Researcher: The target is a long-chain acyl-CoA synthetase from Eumetazoa, possibly just one domain of it: MVHQVYVHGDSKKSCLIAVVVPELHPVEQWADKNGVQGDMESFCTNEKVKKTILDQMIAEGKKEQLKSFEQVKAITLIPEIFTVENGLLTPTLKFKRPALKIRFKQTFEDLYSTVPE

The starting minibinder is: GLSRQQRIELRQLKFAVKLQFRILNNGKPSPEKVKKFDELYEAYESSPSGDLDLDEVYDELEDIFLN

Modelled complex:
């Protein structure tokens, strides 16, 4: 259900957070099974879609033996992909971390504000 | 050596990269890549100088899993 994911940490916080670009076709298959209608933009604001993806990420973290303060506790879904053209990927398709930190600064602050201390 | 804050930052980076790979690939990297990753991480963690560029560390760690 995930096309792209950037996991972010802040040393002053007790958890990780993430920005997720959902993968449209798997989300559509999930939506059909769950009686959900929509497009990519509406799926990115759907709380059931977000919870399903977050639960999958928590499950992967448990397989890595992560402690509670090492888990992803909040995510945001966005419909726009990371690309070379929008400045978020290098020509070798790796994350440009400094650019991501600038682009999502407010998003990261908002996400951390939703997590209990 | 690294400060306490640097150790926390480095550990968060490690788990961020590992989680991203697992989520996108529904599994762990090969045992060979995991070993290379862990060896490089340990070298950064035990750095005697304490000079740490987190963006460069992230890039190098990510490369191991992608290549």
């Amino acid at each position: 259900m995930v096309h792209q994911v950037y996991v972010h940490g802040d040393s002053k916080k007790s958890c990780l957070i993430a920005v997720v670009v959902p993968e449209l076709h798997p989300v559509e298959q999930w939506a059909d099974k769950n009686g959900v209608q929509g497009d990519m933009e509406s799926f990115c604001t759907n709380e059931k879609v977000k919870k399903t993806i977050l639960d999958q990420m928590i499950a992967e973290g448990k397989k890595e033996q992560l402690k509670s303060f090492e888990q992803v506790k909040a995510i945001t879904l966005i419909p726009e992909i990371f690309t070379v053209e929008n400045g978020l990927l290098t020509p070798t398709l790796k994350f440009k971390r400094p650019a991501l930190k600038i682009r999502f600064k407010q998003t990261f602050e908002d996400l951390y504000s939703t997590v209990p201390e | 050596g690294l400060s306490r804050q640097q150790r926390i930052e480095l550990r968060q980076l490690k788990f961020a990269v590992k989680l991203q790979f697992r989520i996108l690939n529904n599994g762990k990297p090969s045992p060979e890549k995991v070993k290379k990753f862990d060896e490089l991480y340990e070298a950064y963690e035990s750095s005697p100088s304490g000079d740490l560029d987190l963006d460069e560390v992230y890039d190098e760690l990510e490369d191991i899993f992608l290549n």

Modeller: All structures and effects of sequence changes here are inferred by computation, not measured.

Researcher: The first design swaps I23W and D55T in the binder. In helix 1, I23 lies against target V2, V5, M57 and E60. In helix 3, D55 forms salt bridges with target R97 and K101 and touches P98.

Modeller: It is predicted to bind far more weakly. W23 keeps those neighbours and adds Q56, but T55 only grazes P98. Lost charge pairing, a bulky ring crowding the site, or both could be responsible. The starting sequence remains our reference.

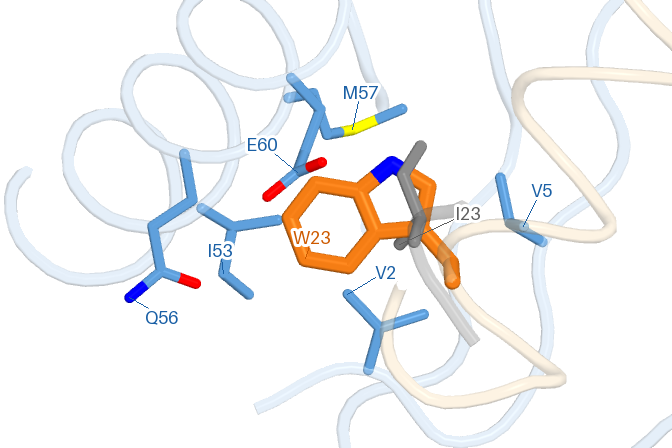
I23W beside target V2, V5, M57 and E60, with the old side chain gray, the new one orange and target residues blue. Throughout, dashed lines are the polar contacts of just the one model drawn; the discussion ignores those that don't recur across predictions.

Researcher: What about K18V and L19I in helix 1? K18 rests on target E64, and L19 on target E60.

Modeller: Predicted affinity decreases, so neither is kept. V18 still touches E64, while I19 shifts to target L66 and V72. Both new residues branch close to the backbone, which may suit a helix less well.

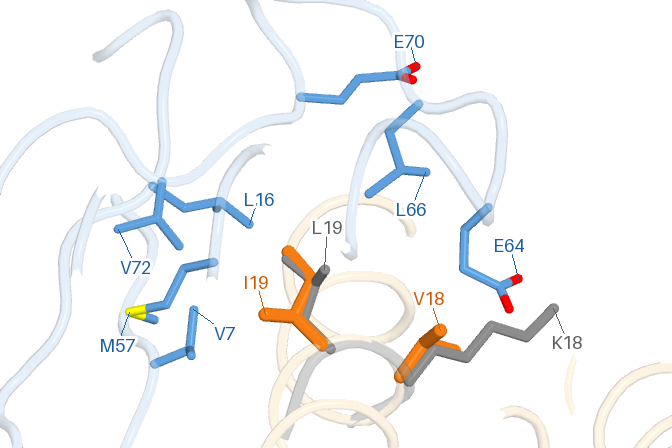
K18V and L19I near target E64, L66 and V72.

Researcher: And D55E with L66D? D55 pairs with target R97 and K101, and the binder's L66 leans on target K94.

Modeller: The predicted effect is neutral, and the reference stands. E55 bridges to R97 alone. D66 gains a salt bridge with K94 while binder D59 loses its own, so charge pairs may simply be traded.

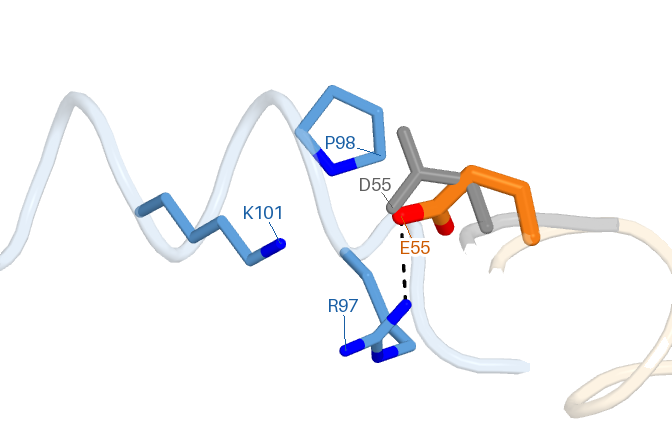
D55E with target R97, P98 and K101.

Researcher: Next are L54M and E62Q in helix 3. L54 only brushes target R97, and E62 sits against target K94.

Modeller: This design is predicted to bind more tightly and becomes the reference. M54 remains marginal, but Q62 adds packing on target F95 and a hydrogen bond to its backbone. Unlike glutamate, glutamine can donate such a bond, which may explain the gain, though the swaps aren't separated. Binder E9 and L13 also reach R97, and Q20 reaches F95.

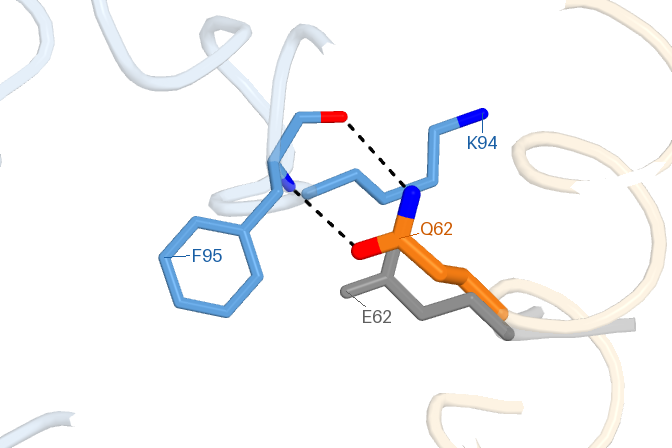
E62Q beside target K94 and F95.

Researcher: How about L13I and Q20K in helix 1? L13 touches target R97. Q20 lies along target V5, Y6, V7 and F95, hydrogen-bonding to the V7 backbone.

Modeller: The predicted effect is strongly negative. I13 still touches R97, but K20 retains only V5 and F95. Lysine probably cannot replace an amide that bonds to the target's strand. Both are dropped.

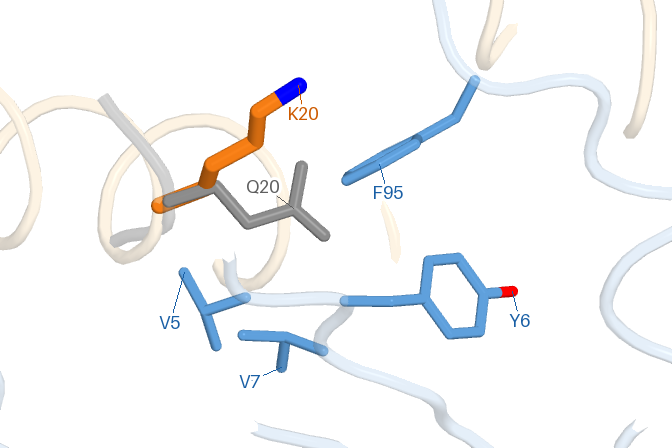
Q20K against target V5, Y6, V7 and F95.

Researcher: What happens with I8F and Q12G? I8 contacts target S11. Q12 touches target G9 and L16 and hydrogen-bonds to the backbone of D10 and S11.

Modeller: That is a much poorer predicted binder, and the reference holds. F8 hardly meets S11, and G12 only skims L16. Glycine removes the side chain that gripped this loop and may also loosen the helix.

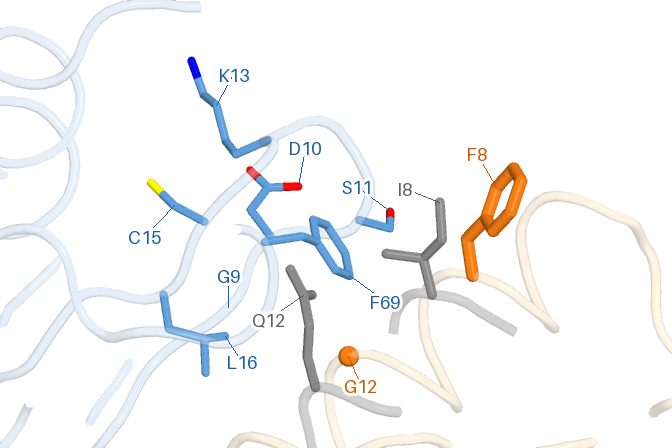
I8F and Q12G near target G9, D10, S11 and L16.

Researcher: Suppose Q12R comes with A16F? Q12 holds that same loop, and A16 sits on target V7.

Modeller: Predicted affinity falls sharply, so they are discarded. R12 bonds to the backbone of target D10 and K13, losing S11, and F16 touches V7 and L16. The larger side chains may push the helix off the loop, since binder I8 also leaves S11.

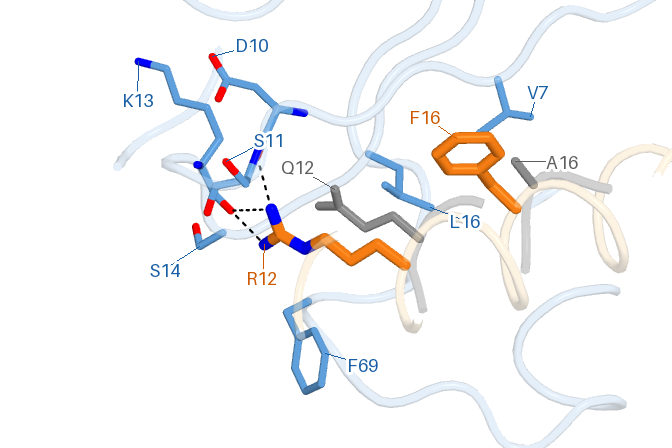
Q12R and A16F among target V7, D10, K13 and L16.

Researcher: Then Q20Y and D63Y? Q20 bonds to the target's V7 backbone, and binder D63 forms a salt bridge with target K94.

Modeller: The pair is predicted to be highly deleterious and isn't retained. Y20 touches V5 and F95 without the backbone bond, and Y63 finds no stable partner. Either lost polar interaction could account for it.

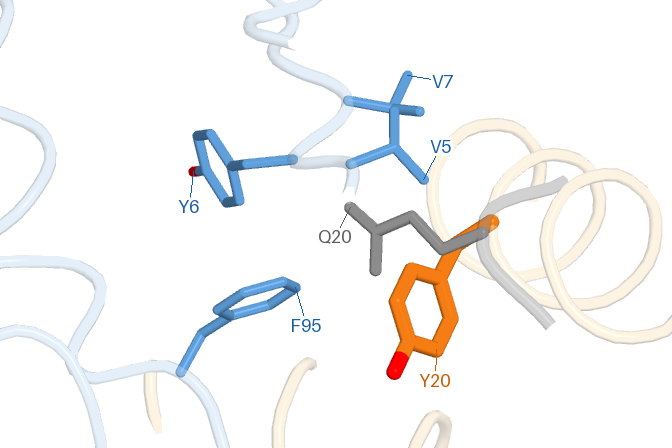
Q20Y with target V5, Y6, V7 and F95.

Researcher: What of F15V and A16K in helix 1? F15 rests on target L66 and E70, and A16 on target V7.

Modeller: The design is predicted to bind much more weakly, leaving the reference in place. V15 keeps its neighbours and adds target L16. K16 touches V7 and H8 but brings a positive charge near target R97, which is probably repulsive.

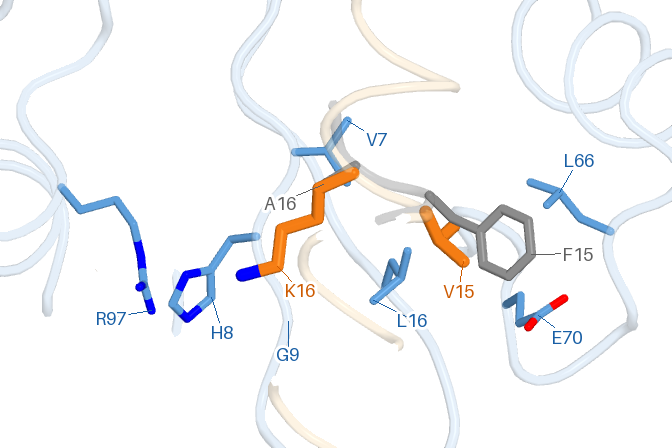
F15V and A16K near target V7, L66, E70 and R97.

Researcher: And F15M with A16D, at the same sites facing target L66, E70 and V7?

Modeller: The predicted effect is negative and large, so these go too. M15 keeps only L66. D16 touches Y6 and V7 and bonds to the V7 backbone, while binder Q12 loses its bonds to D10 and S11. Position 16 may lack room beyond alanine, though each swap there has had a companion.

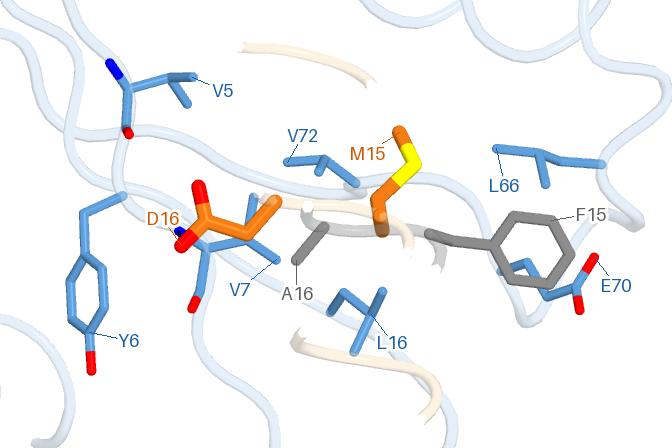
F15M and A16D beside target Y6, V7 and L66.

Researcher: How do K14R and F15A fare? K14 has no lasting target contact, and F15 lies on target L66 and E70.

Modeller: Predicted affinity increases, making this the reference. R14 forms a salt bridge with E70, and A15 still touches L66 and E70. Binder I8 and Q12 now meet target F69, with Q12 bonding to its backbone instead of D10's. Removing the ring may let the helix settle closer, but arginine could contribute too.

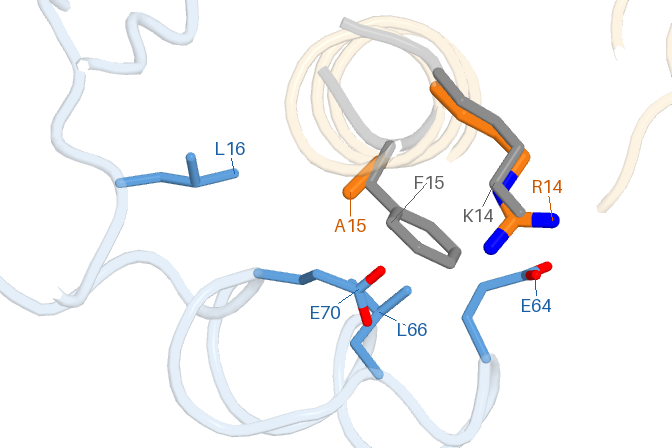
K14R and F15A facing target L66 and E70.

Researcher: What about I23V and D38N? I23 now touches target V2, V5, Q56, M57 and E60, while D38, in helix 2, has no steady partner.

Modeller: They are predicted to be neutral and aren't adopted. N38 stays uninvolved. V23 keeps V2, V5 and M57, and its backbone bonds to Q56. A smaller aliphatic residue apparently covers this hydrophobic patch adequately.

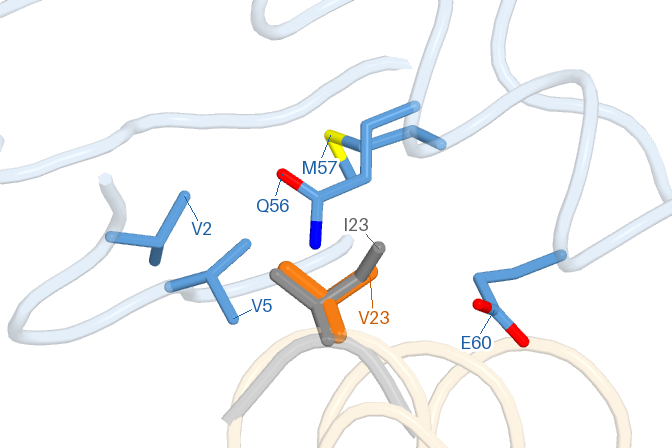
I23V against target V2, V5, Q56 and M57.

Researcher: Now Q12R with S47N? Q12 bonds to the backbone of target S11 and F69 and touches L16 and F69. S47, in a binder loop, makes no regular contact.

Modeller: This is a poorer predicted binder, so the reference stays. N47 remains unengaged, pointing to R12. It bonds to the backbone of target D10, K13 and F69 but again misses S11. Glutamine's shorter, neutral side chain may fit this lysine-bearing loop better.

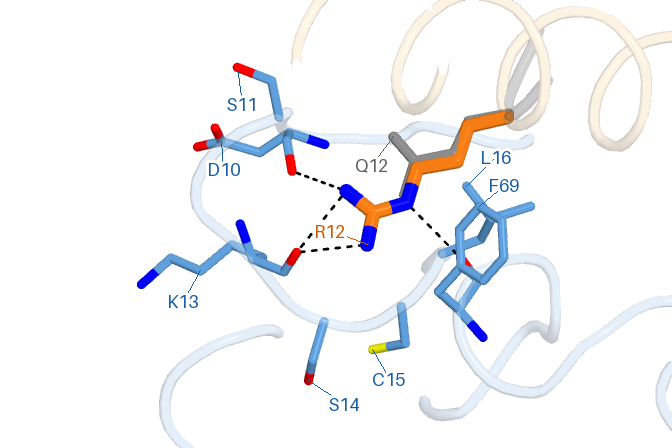
Q12R among target D10, S11, K13 and F69.

Researcher: And R14H with A15V? R14 pairs with target E70, and A15 touches target L66 and E70.

Modeller: The predicted effect is negative, and both are set aside. H14 has no steady contact, and V15 touches L16 and L66 but not E70. Binder I8, R11 and Q12 lose contacts with F69, suggesting that the closer seating of the helix is undone.

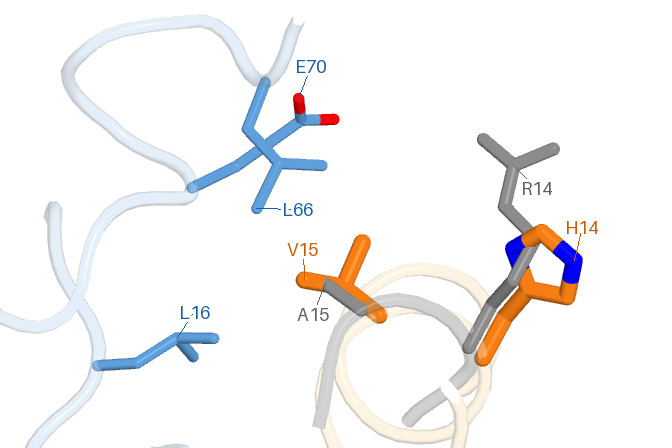
R14H and A15V near target L16, L66 and E70.

Researcher: What do Q20V and R22K do? Q20 bonds to the target's V7 backbone, and R22, also in helix 1, bridges to target E60 and E64.

Modeller: The design is predicted to bind more weakly and isn't kept. V20 touches V5 and V7 but, like lysine and tyrosine, lacks the backbone bond. K22 pairs only with E64, perhaps because lysine cannot span the acids as arginine's broad head does.

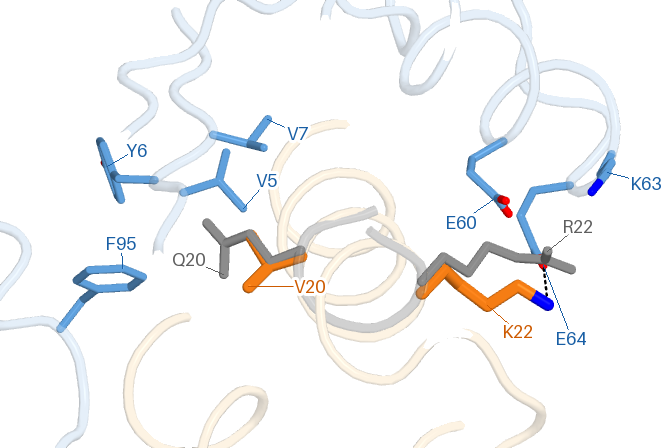
Q20V and R22K with target V5, V7, E60 and E64.

Researcher: Next, L24M and N26G. L24, in helix 1, lies on target Q4 and V5. N26, in the following loop, just grazes target Q56.

Modeller: These are predicted to be beneficial and enter the reference. M24 additionally reaches target F95, while G26 has no steady contact. Methionine's reach might help, or glycine might ease the turn out of the helix.

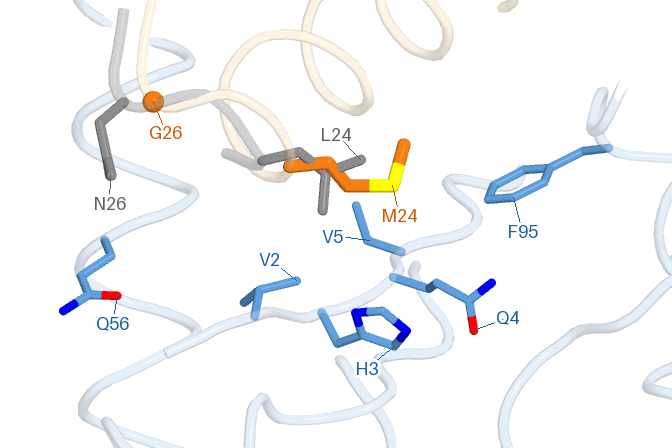
L24M and N26G near target Q4, V5, Q56 and F95.

Researcher: How about M24V and S47N? M24 touches target Q4, V5 and F95, and S47 has no stable partner.

Modeller: Predicted affinity is about unchanged, and so is the choice of reference. N47 stays unengaged, and V24 merely brushes target V2 through V5. Methionine's packing therefore seems dispensable, hinting that G26 mattered in the previous gain.

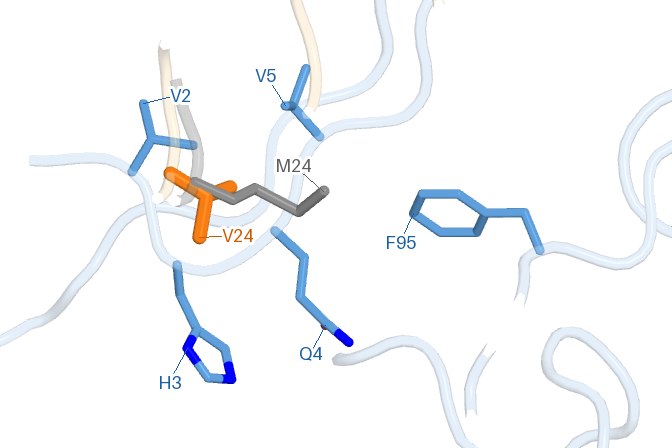
M24V beside target V2, H3, Q4 and V5.

Researcher: And Q5R with L13I? Q5, early in helix 1, hydrogen-bonds to target S11, and L13 touches target R97.

Modeller: The predicted effect is neutral, so neither carries forward. R5 trades the bond for packing on S11 and K12, and I13 keeps R97. Tolerance of I13 here suggests that Q20K drove their earlier joint loss.

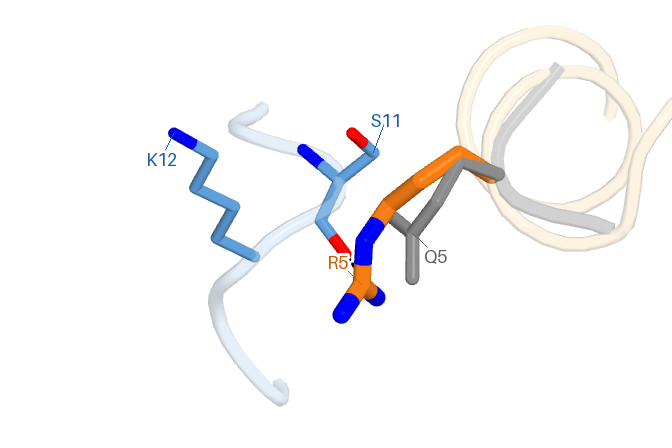
Q5R next to target S11 and K12.

Researcher: What about K18L and M24I? K18 now has a salt bridge with target E64, and M24 rests on target Q4, V5 and F95.

Modeller: It is predicted to bind about as tightly, and the reference stands. L18 scarcely touches E64, and I24 lies on V2, Q4 and V5. The K18 bridge seems expendable, perhaps because R22 also pairs with E64. Even R14's bridge to E70 disappears without evident cost.

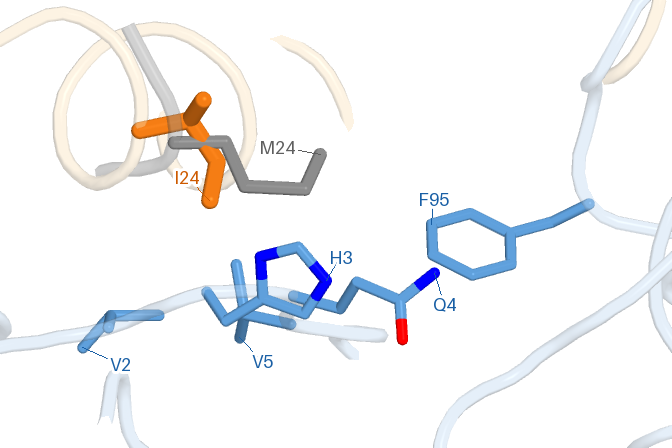
M24I with target V2, Q4, V5 and F95.

Researcher: Which design is best overall?

Modeller: The one carrying K14R, F15A, L24M, N26G, L54M and E62Q. It is predicted to bind far more tightly than the start, with a confidently modelled interface: GLSRQQRIELRQLRAAVKLQFRIMNGGKPSPEKVKKFDELYEAYESSPSGDLDMDEVYDELQDIFLN

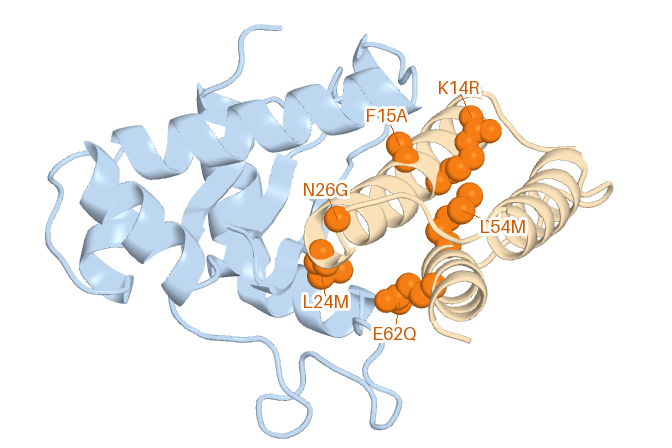
The final complex, with the target pale blue, the binder pale orange and the changed side chains as orange spheres.

Researcher: So what does this target want from a binder?

Modeller: The predictions favor glutamines that hydrogen-bond to the target's backbone: Q12 to S11 and F69, Q20 to V7, and probably Q62 to F95. Along helix 1, they favor alanine at 15 and 16, a modest aliphatic residue at 23 against target V2, V5 and M57, and arginine at 14 and 22 facing target E70, E60 and E64. Glycine may help at 26. Helix 3 offers the opposite charge, with D55, D59 and D63 meeting target R97, K101 and K94.

Binder positions 5, 13 and 24 look tolerant, as does leucine at 18. The predictions argue against replacing Q12 or Q20, putting bulk or charge at 16, and combining a large ring at 23 with loss of the acid at 55. Because swaps came in pairs, these individual preferences remain inferences.